Editing an antibody Fv against an antitoxin

The target is an antitoxin, or possibly one domain of it.

Target sequence: MIAANYSEFRKELKGYLDSVELNNETLIIKRGSGKGAVLISLEEYNSIMETLHLLSSKKNAQRLYESIEQMQSGNTIQSNLVEE

Starting Fv: VH: EVQLLESGGGLVQPGGSLRLSCAASGFDLLLFYMSWVRQAPGKGLEWVSSINGATGNTYYADSVKGRFTISRDNSKNTLYLQMNSLRAEDTAVYYCARIRIGVLTAGYPSGVWGQGTTVTVSS VL: QAVLTQPASLSASPGASASLTCTLRSGINVKFQSIYWYQQKPGSPPQYLLRYFSDSSKQQGSGVPSRFSGSKDASANAGILLISGLQSEDEADYYCMILRGNAVVFGGGTKLTVL

Modelled complex:
């Protein structure tokens, strides 16, 4: 993840767009006081949208959560209970 | 625990075929770019191929285009490399690796490599 | 013309610093490249060390000591891996890597010897 202010982005437009497209970087363009935009490659955008579509299925989401829980079961939950 | 385990290497004659497998555990291949990287004896690292787990889009080094096919089975959490028309210069240790991180996976550990599987192409 | 060029070997004394270079081919501007670094010891797979784009955009690998750091030399069009306070365990092969579109490109590697 990389960041540039608006003036630097405009000055070095090709270089920053090449970073996003060719290096698969996520670019944050800062415009002051928590304002800005995020640039990602079209490929990264399509990857996000496909992942969201796959997770919108209740069966796929449940299968994913069950797989994660099975791999993580026991250790993390017991540690949290002990600390409380 | 995050692990990658390669299998399917062996001795094969020039022109032959092999299929490599990489079983992933501790993370879901669906969310990640996965890669094959090879290392010939006494040589450096060479990228072979990558796949986007969600989209299924595939990418290949010029040296293997048309001969190798990367694929995955998200339901088995397994990555594959079908290697056809093998040549002596394909002799190497083949690593399964998670080396590219996307926006949705920024919070996950990076730099995961398997132990490798050896492919020897010899007459 | 190699995309990434690394010296084949480098030697340095324990406790000193080593500066490993990764020079990009003409036409690729190091200013706009994230440079990834990997360490490989004999008989083992590579291990991720760090990524460097700028002082405000970098990532240390999990468990990688802070004596490993990245930088760039713009005049040489090169990424730099700095290892300070060299220890005998730092003797290894070191690879740089960049993303080029959807391709992954490794340098030829540098064998670091700690004498």
């Amino acid at each position: 993840m990389i960041a540039a202010n608006y003036s630097e982005f405009r000055k070095e437009l090709k270089g920053y767009l090449d970073s996003v497209e060719l290096n698969n970087e996520t670019l944050i363009i800062k415009r002051g006081s928590g304002k800005g935009a995020v640039l990602i490659s079209l490929e990264e955008y399509n990857s996000i949208m496909e992942t969201l579509h796959l997770l919108s299925s209740k069966k796929n989401a449940q299968r994913l959560y069950e797989s994660i829980e099975q791999m993580q079961s026991g250790n993390t939950i017991q540690s949290n209970l002990v600390e409380e | 625990e995050v692990q990658l385990l390669e299998s399917g290497g062996g001795l094969v004659q020039p022109g032959g075929s092999l299929r490599l497998s990489c079983a992933a555990s501790g993370f879901d291949l669906l969310l990640f770019y996965m890669s094959w990287v090879r290392q010939a004896p006494g040589k450096g690292l060479e990228w072979v191929s990558s796949i986007n787990g969600a989209t299924g889009n595939t990418y290949y080094a010029d040296s293997v285009k048309g001969r190798f096919t990367i694929s995955r089975d998200n339901s088995k959490n397994t990555l594959y490399l079908q290697m056809n028309s093998l040549r002596a210069e394909d002799t190497a240790v083949y690593y399964c690796a998670r080396i590219r991180i996307g926006v949705l996976t920024a919070g996950y550990p990076s730099g995961v490599w398997g132990q490798g599987t050896t492919v020897t192409v010899s007459s | 013309q190699a995309v990434l060029t690394q010296p084949a070997s480098l030697s340095a004394s324990p406790g000193a610093s080593a500066s490993l270079t990764c020079t990009l081919r003409s036409g690729i501007n190091v200013k706009f490249q994230s440079i990834y670094w990997y360490q490989q010891k004999p008989g083992s797979p590579p291990q991720y060390l760090l990524r460097y784009f700028s002082d405000s955009s970098k990532q240390q690998g999990s468990g990688v000591p802070s004596r490993f750091s990245g930088s760039k030399d713009a005049s040489a069009n090169a990424g730099i891996l700095l290892i300070s306070g060299l220890q005998s365990e730092d003797e290894a092969d070191y690879y740089c890597m960049i993303l080029r579109g959807n391709a992954v490109v490794f340098g030829g590697g540098t064998k670091l010897t700690v004498l």

The site is largely helical and rich in glutamate, including Glu12, Glu43 and Glu44. It also offers a polar loop from Asn23 to Glu25 and nonpolar surface at Ile2, Tyr16 and Ile48. Numbering is sequential along each chain, not by an antibody scheme. All structures and outcomes here are computed, with each verdict coming from a model's assessment of the interface rather than an experiment. Each variant is compared with the parent, the best design so far, which stays in place unless a variant outperforms it.

1. Light-chain Gly101 forms a backbone hydrogen bond with target Leu22. What does G101N do? Prediction: The calculation favors it, and it becomes the parent. Asparagine keeps that bond, while light-chain Arg100 gains a hydrogen bond to target Asn23 and light-chain Leu99 loses its packing there. Replacing flexible glycine may steady the loop.

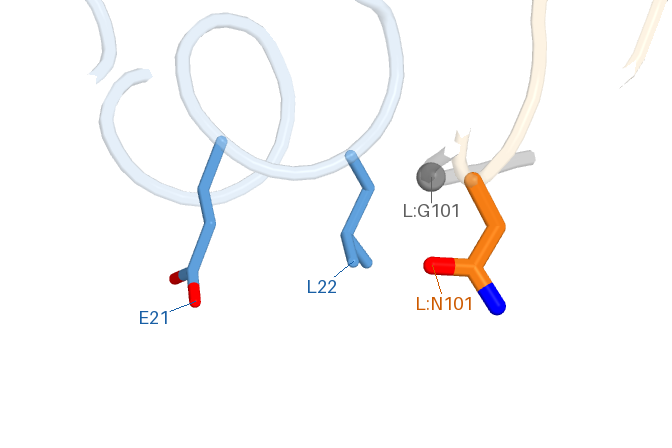
Light-chain G101N near target Glu21 and Leu22, with the old side chain gray, the new one orange and target residues blue. In every panel, a dashed line is a polar contact in that particular model; the text follows the consensus of the predictions, so the two can differ.

2. Heavy-chain Arg100 hydrogen-bonds to target Asn24 and forms a salt bridge with Glu43, while light-chain Leu99 grazes target Leu22 to Asn24. How do heavy-chain R100L and light-chain L99V fare? Prediction: The pair underperforms in silico. Leu100 finds no steady partner, and Val99 only brushes the same loop. The lost charge pair is a likely cost, though this variant cannot separate the edits.

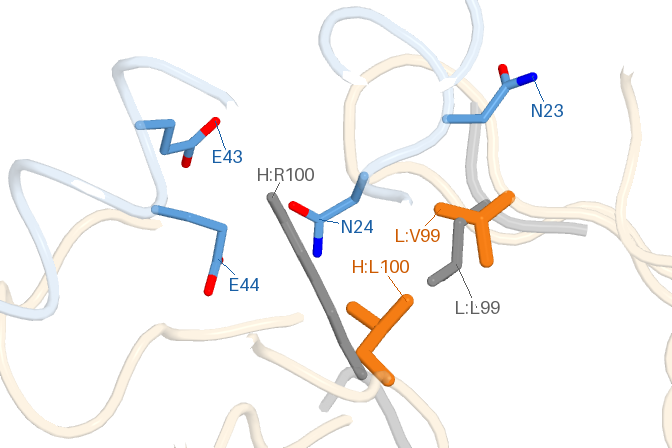
Light-chain L99V and heavy-chain R100L with target Asn23, Asn24, Glu43 and Glu44.

3. Heavy-chain Val103 nestles among target Thr26, Ile40, Glu44 and Ile48, and light-chain Ser57 touches target Ile2 and bonds to the Met1 backbone. What follows from heavy-chain V103H with light-chain S57Y? Prediction: The variant is far inferior by the score. The model cannot place it reliably. Either ring may be too bulky for a space that suits a small residue.

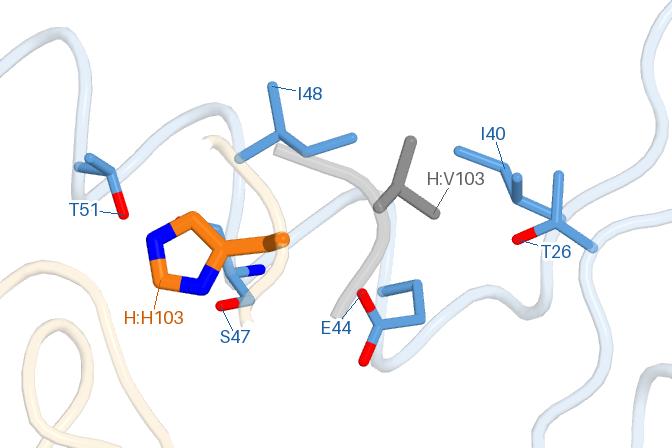
Heavy-chain V103H, laid onto the parent's pose, with target Thr26, Ile40, Glu44, Ser47, Ile48 and Thr51.

4. Light-chain Phe32 lies against target Glu12, Gly15 and Tyr16, and its backbone bonds to Asn23. What about F32P? Prediction: It is predicted to weaken binding greatly. No dependable pose emerges. Proline removes the ring covering this helix face and restricts the backbone, and either change could be responsible.

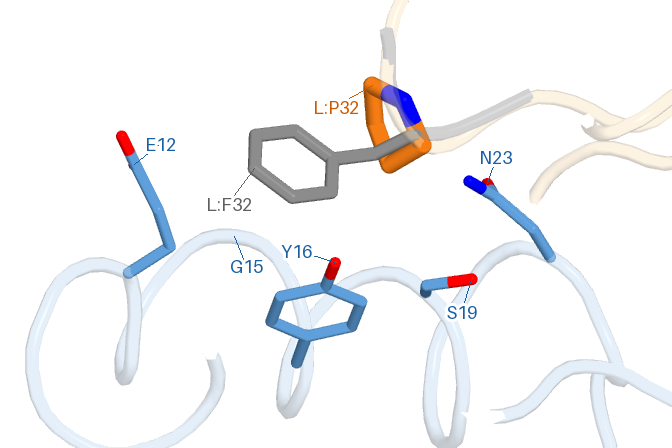
Light-chain F32P, laid onto the parent's pose, with target Glu12, Gly15, Tyr16, Ser19 and Asn23.

5. Light-chain Arg100 hydrogen-bonds to target Asn23, and light-chain Asn101 to the backbone of target Leu22. What do R100Y and N101D do there? Prediction: The calculation disfavors them. Asp101 keeps the backbone bond, but Tyr100 only skims the target loop, and heavy-chain Arg100 loses its bond to target Asn24. Both edits make the binder more negative, which probably suits this acidic site poorly.

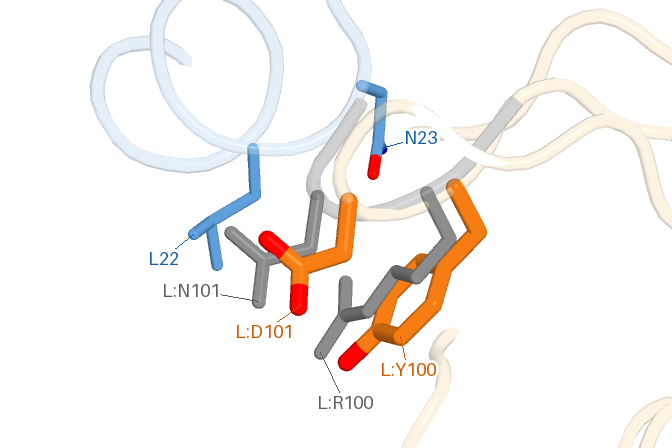
Light-chain R100Y and N101D with target Leu22 and Asn23.

6. What if light-chain Arg100, the partner of target Asn23, instead receives R100E alone? Prediction: The variant underperforms by a wide margin in silico. Its placement is too uncertain to show contacts. Tyrosine also gives up the hydrogen bond, with a milder result, so repulsion from the acidic target may add to the cost.

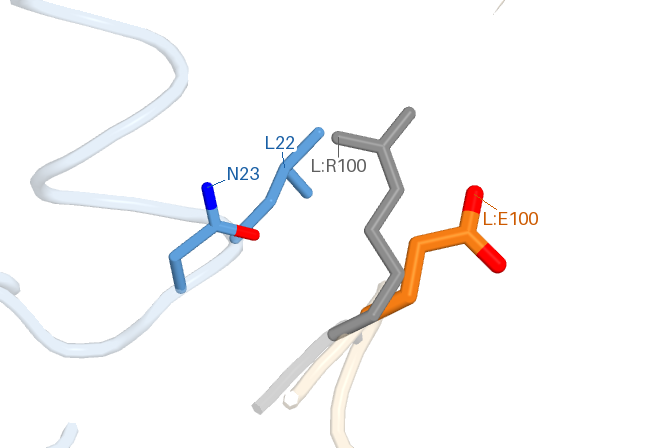
Light-chain R100E with target Leu22 and Asn23.

7. Light-chain Ser34 hydrogen-bonds to target Glu25. How does S34K compare? Prediction: It is inferior by the score. Lysine lies along Glu25 and forms a salt bridge with it, while light-chain Arg100 loses its bond to target Asn23. Fitting a long, charged side chain here may cost more than the bridge returns.

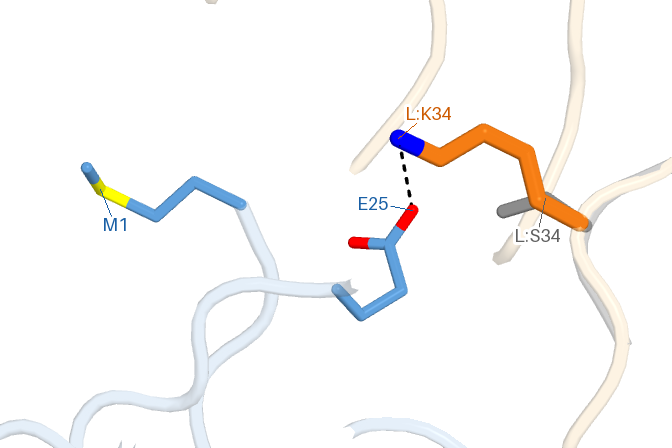
Light-chain S34K, with the parent laid onto the new pose, near target Met1 and Glu25.

8. Heavy-chain Asn57 has no lasting target contact, and light-chain Phe53 rests on target Ile2. What comes of heavy-chain N57T with light-chain F53W? Prediction: The variant outperforms the parent in silico, and both edits carry forward. Trp53 spans target Ile2 and Glu25, while Thr57 still has no steady partner. Light-chain Gln33 and Arg100 lose their bonds to target Asn23. The broader ring plausibly helps, but the threonine may also contribute.

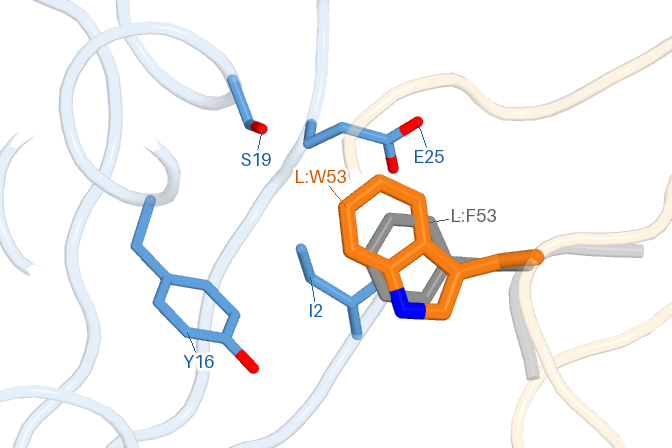
Light-chain F53W with target Ile2, Tyr16, Ser19 and Glu25.

9. Heavy-chain Arg100 touches and hydrogen-bonds to target Asn24 and pairs with Glu43. What does R100L do by itself? Prediction: The calculation strongly disfavors it. Leucine holds neither partner, and the pose shifts, with light-chain Trp53 moving from target Glu25 to Ser19 and heavy-chain Tyr108 reaching target Met71. The arginine appears to anchor the binder between the polar loop and the acidic helix.

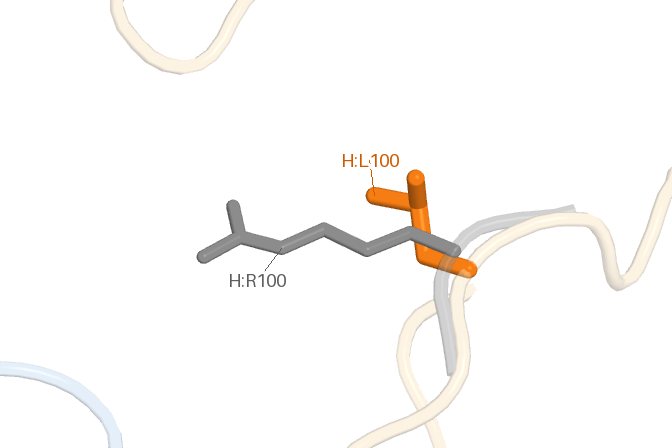
Heavy-chain R100L, with the parent laid onto the new pose and no target residue close enough to draw.

10. Heavy-chain Tyr59 hydrogen-bonds to target Glu43, which heavy-chain Arg100 engages along with target Asn24. How do Y59R and R100K fare at these positions? Prediction: They are predicted to weaken binding. Both new residues form salt bridges with Glu43, but Lys100 touches Asn24 without a hydrogen bond. That loss, or two positive charges crowding one glutamate, may explain the result.

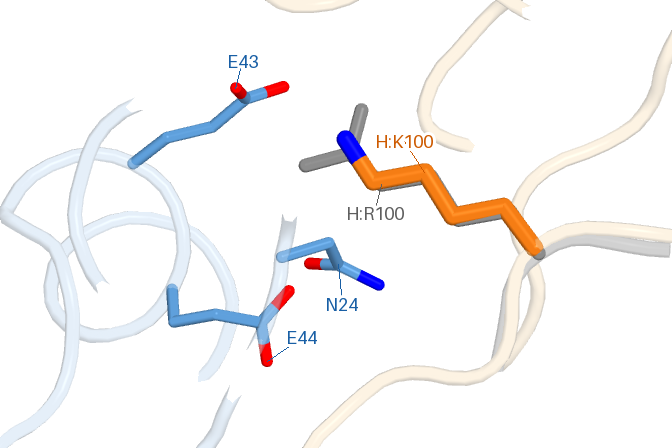
Heavy-chain R100K with target Asn24, Glu43 and Glu44.

11. Heavy-chain Arg100 links target Asn24 and Glu43, and light-chain Trp53 covers target Ile2 and Glu25. What about heavy-chain R100A with light-chain W53F? Prediction: This variant is far inferior by the score. Ala100 has no steady contact, Phe53 meets target Ile2 and Tyr16, and the pose moves. Heavy-chain Tyr33 loses its hydrogen bond to target Glu44, and heavy-chain Val103 its packing there. A lost arginine anchor fits variant 9, though the smaller ring may share the blame.

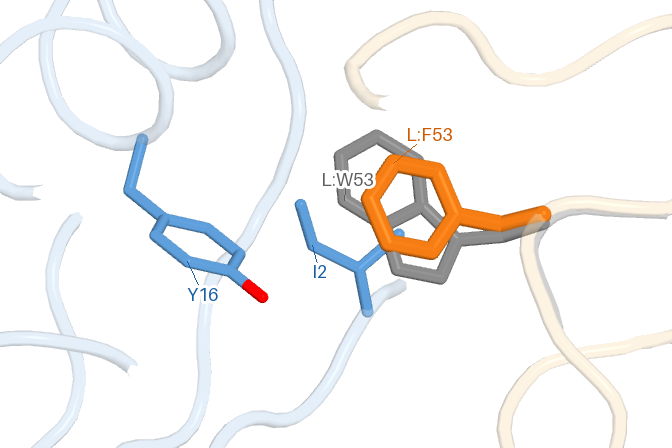
Light-chain W53F, with the parent laid onto the new pose, near target Ile2 and Tyr16.

12. Heavy-chain Leu104 leans on target Ile48 and Thr51, and light-chain Phe32 on target Glu12, Gly15 and Tyr16. What do heavy-chain L104N and light-chain F32S do? Prediction: They underperform severely in silico. The model settles on no trustworthy arrangement. Both edits replace a hydrophobic side chain with a polar one, which probably removes useful packing.

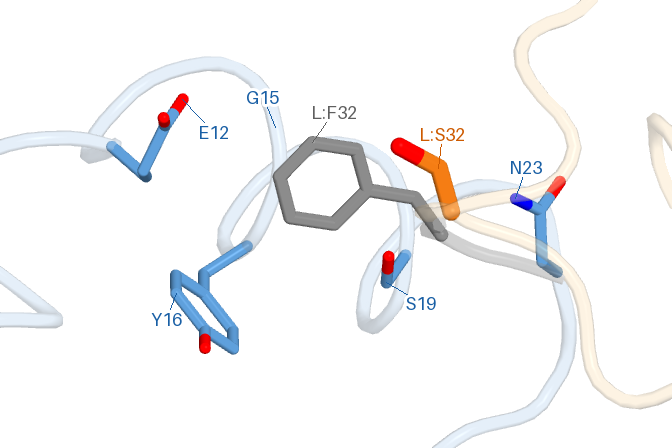
Light-chain F32S, laid onto the parent's pose, with target Glu12, Gly15, Tyr16, Ser19 and Asn23.

13. Heavy-chain Thr55 touches target Ser47 and Glu50, while light-chain Asn29 has no regular partner. How does heavy-chain T55L with light-chain N29R compare? Prediction: The pair is predicted to strengthen binding, and this variant becomes the parent. Leu55 extends the packing to target Asn46, and Arg29 forms a salt bridge with target Glu12. Wider coverage of the helix, complementary charge or both could supply the gain.

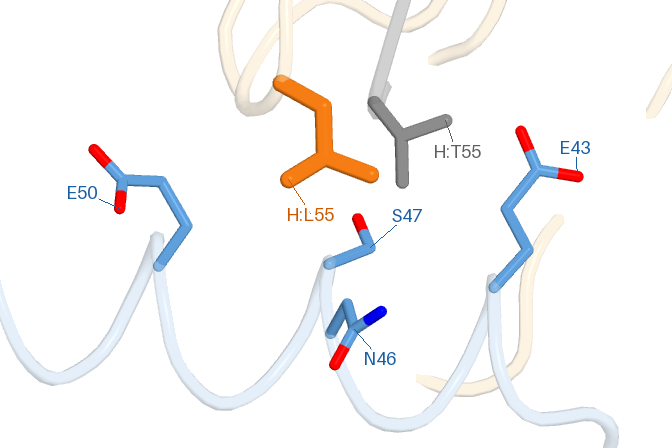
Heavy-chain T55L with target Glu43, Asn46, Ser47 and Glu50.

14. Light-chain Leu99 now sits against target Asn24. What does L99V do alone? Prediction: It is disfavored by the calculation. Valine touches target Asn23 and Asn24, heavy-chain Leu104 gains packing with target Ile48, and light-chain Asn102 gains a backbone bond to target Leu22. These contacts do not explain the decline.

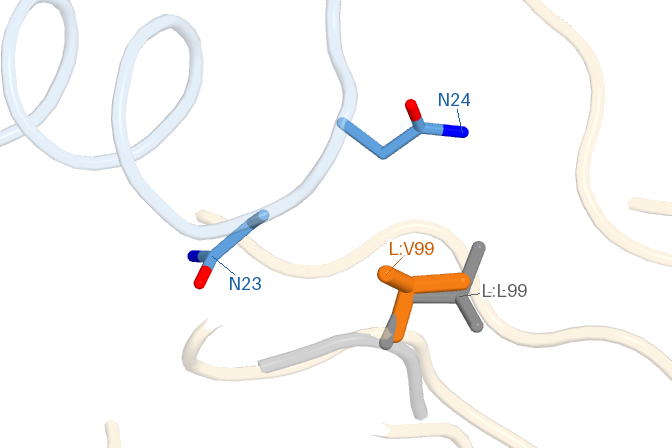
Light-chain L99V with target Asn23 and Asn24.

15. Heavy-chain Asp28 makes no steady contact, and light-chain Leu99 meets target Asn24. What if heavy-chain D28I accompanies light-chain L99V? Prediction: The variant is inferior to the parent by the score. Ile28 reaches target Leu81, and the other changes match variant 14. Any benefit from the new hydrophobic contact seems too small to offset the valine.

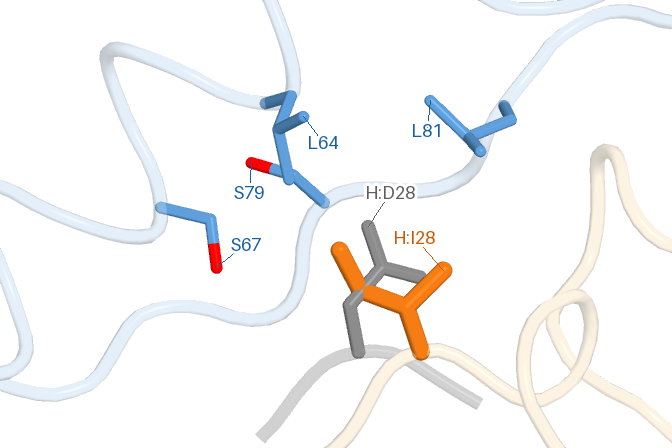
Heavy-chain D28I with target Leu64, Ser67, Ser79 and Leu81.

16. Heavy-chain Leu30 contacts target Leu54, and light-chain Trp53 contacts target Ile2 and Glu25. What follows from heavy-chain L30E with light-chain W53Y? Prediction: The combination underperforms in silico. Glu30 stays against Leu54 and adds a salt bridge to target Lys58, but Tyr53 keeps only Ile2. The pose shifts, and heavy-chain Val103 leaves target Thr26. Lost packing may outweigh the new charge pair.

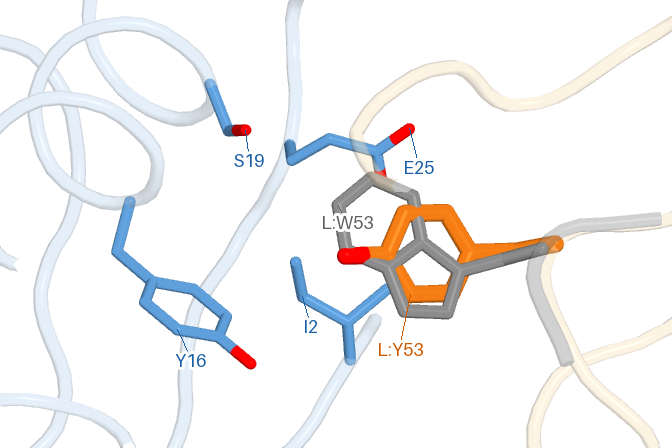
Light-chain W53Y with target Ile2, Tyr16, Ser19 and Glu25.

17. Heavy-chain Arg100 still holds target Asn24 and Glu43, with light-chain Leu99 also against Asn24. How do heavy-chain R100L and light-chain L99V fare in this parent? Prediction: They are again predicted to weaken binding. Leu100 loses both partners, and Val99 moves to target Asn23. Each edit is disfavored alone, so both may contribute. Why the drop is milder than in variant 9, made from a different parent, is unclear.

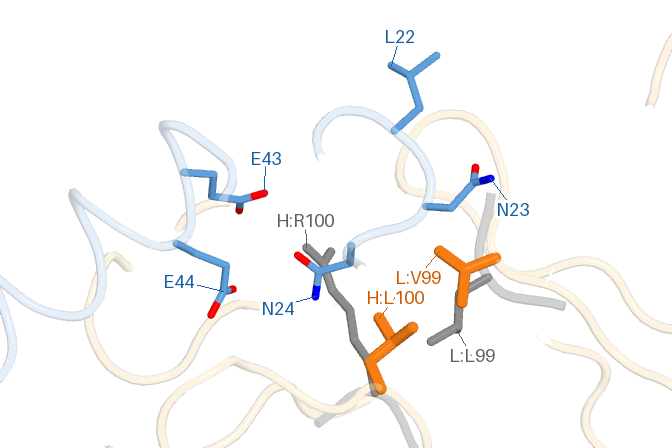
Light-chain L99V and heavy-chain R100L with target Leu22, Asn23, Asn24, Glu43 and Glu44.

18. Heavy-chain Tyr33 lies against target Glu43 and hydrogen-bonds to Glu44, while light-chain Leu99 touches target Asn24. What about heavy-chain Y33K with light-chain L99V? Prediction: The calculation disfavors the pair. Lys33 forms a salt bridge with Glu44 and Val99 meets target Asn23, but heavy-chain Arg100 loses its bridge to Glu43. Lysine may disturb this polar network, although the valine alone could account for the outcome.

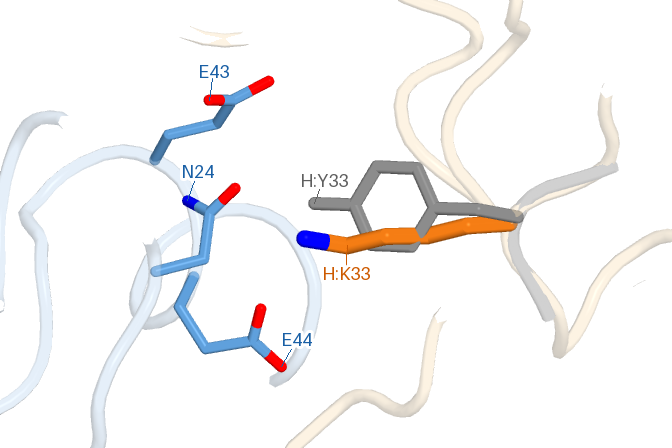
Heavy-chain Y33K with target Asn24, Glu43 and Glu44.

The best design overall is variant 13, carrying heavy-chain T55L and N57T and light-chain N29R, F53W and G101N. It is far superior to the start by the score, and its interface is predicted with moderate confidence.

Final Fv: VH: EVQLLESGGGLVQPGGSLRLSCAASGFDLLLFYMSWVRQAPGKGLEWVSSINGALGTTYYADSVKGRFTISRDNSKNTLYLQMNSLRAEDTAVYYCARIRIGVLTAGYPSGVWGQGTTVTVSS VL: QAVLTQPASLSASPGASASLTCTLRSGIRVKFQSIYWYQQKPGSPPQYLLRYWSDSSKQQGSGVPSRFSGSKDASANAGILLISGLQSEDEADYYCMILRNNAVVFGGGTKLTVL

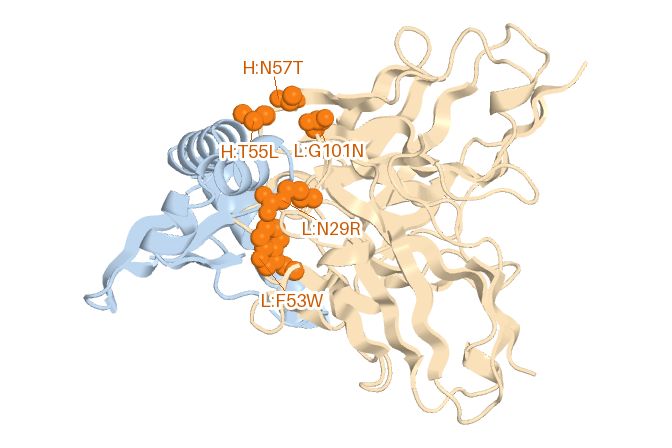
The final complex, with the target pale blue, the binder pale orange and side chains that differ from the start as orange spheres.

What does this target want from a binder? On the heavy chain, the predictions favor Arg100, whose long, charged side chain reaches both target Glu43 and Asn24. Around it, they favor keeping Tyr33 and Tyr59 as hydrogen-bond partners for target Glu44 and Glu43, and aliphatic Leu30, Leu55, Val103 and Leu104 along the target helix. The evidence for these surrounding positions comes only from paired edits.

On the light chain, single edits support aromatic Phe32 over target Gly15 and Tyr16, small polar Ser34 beside target Glu25, and Leu99, Arg100 and Asn101 by the target's polar loop. Paired edits suggest a broad Trp53 ring across target Ile2 and Glu25, and positive Arg29 near target Glu12.

The predictions disfavor replacing heavy-chain Arg100, adding negative charge at light-chain position 100, and trading hydrophobic contacts for polar residues or proline. Although the site is acidic, a new salt bridge is no guarantee of improvement: the favored design adds one from a previously unengaged position, while variants that make one by replacing an existing contact all underperform in silico.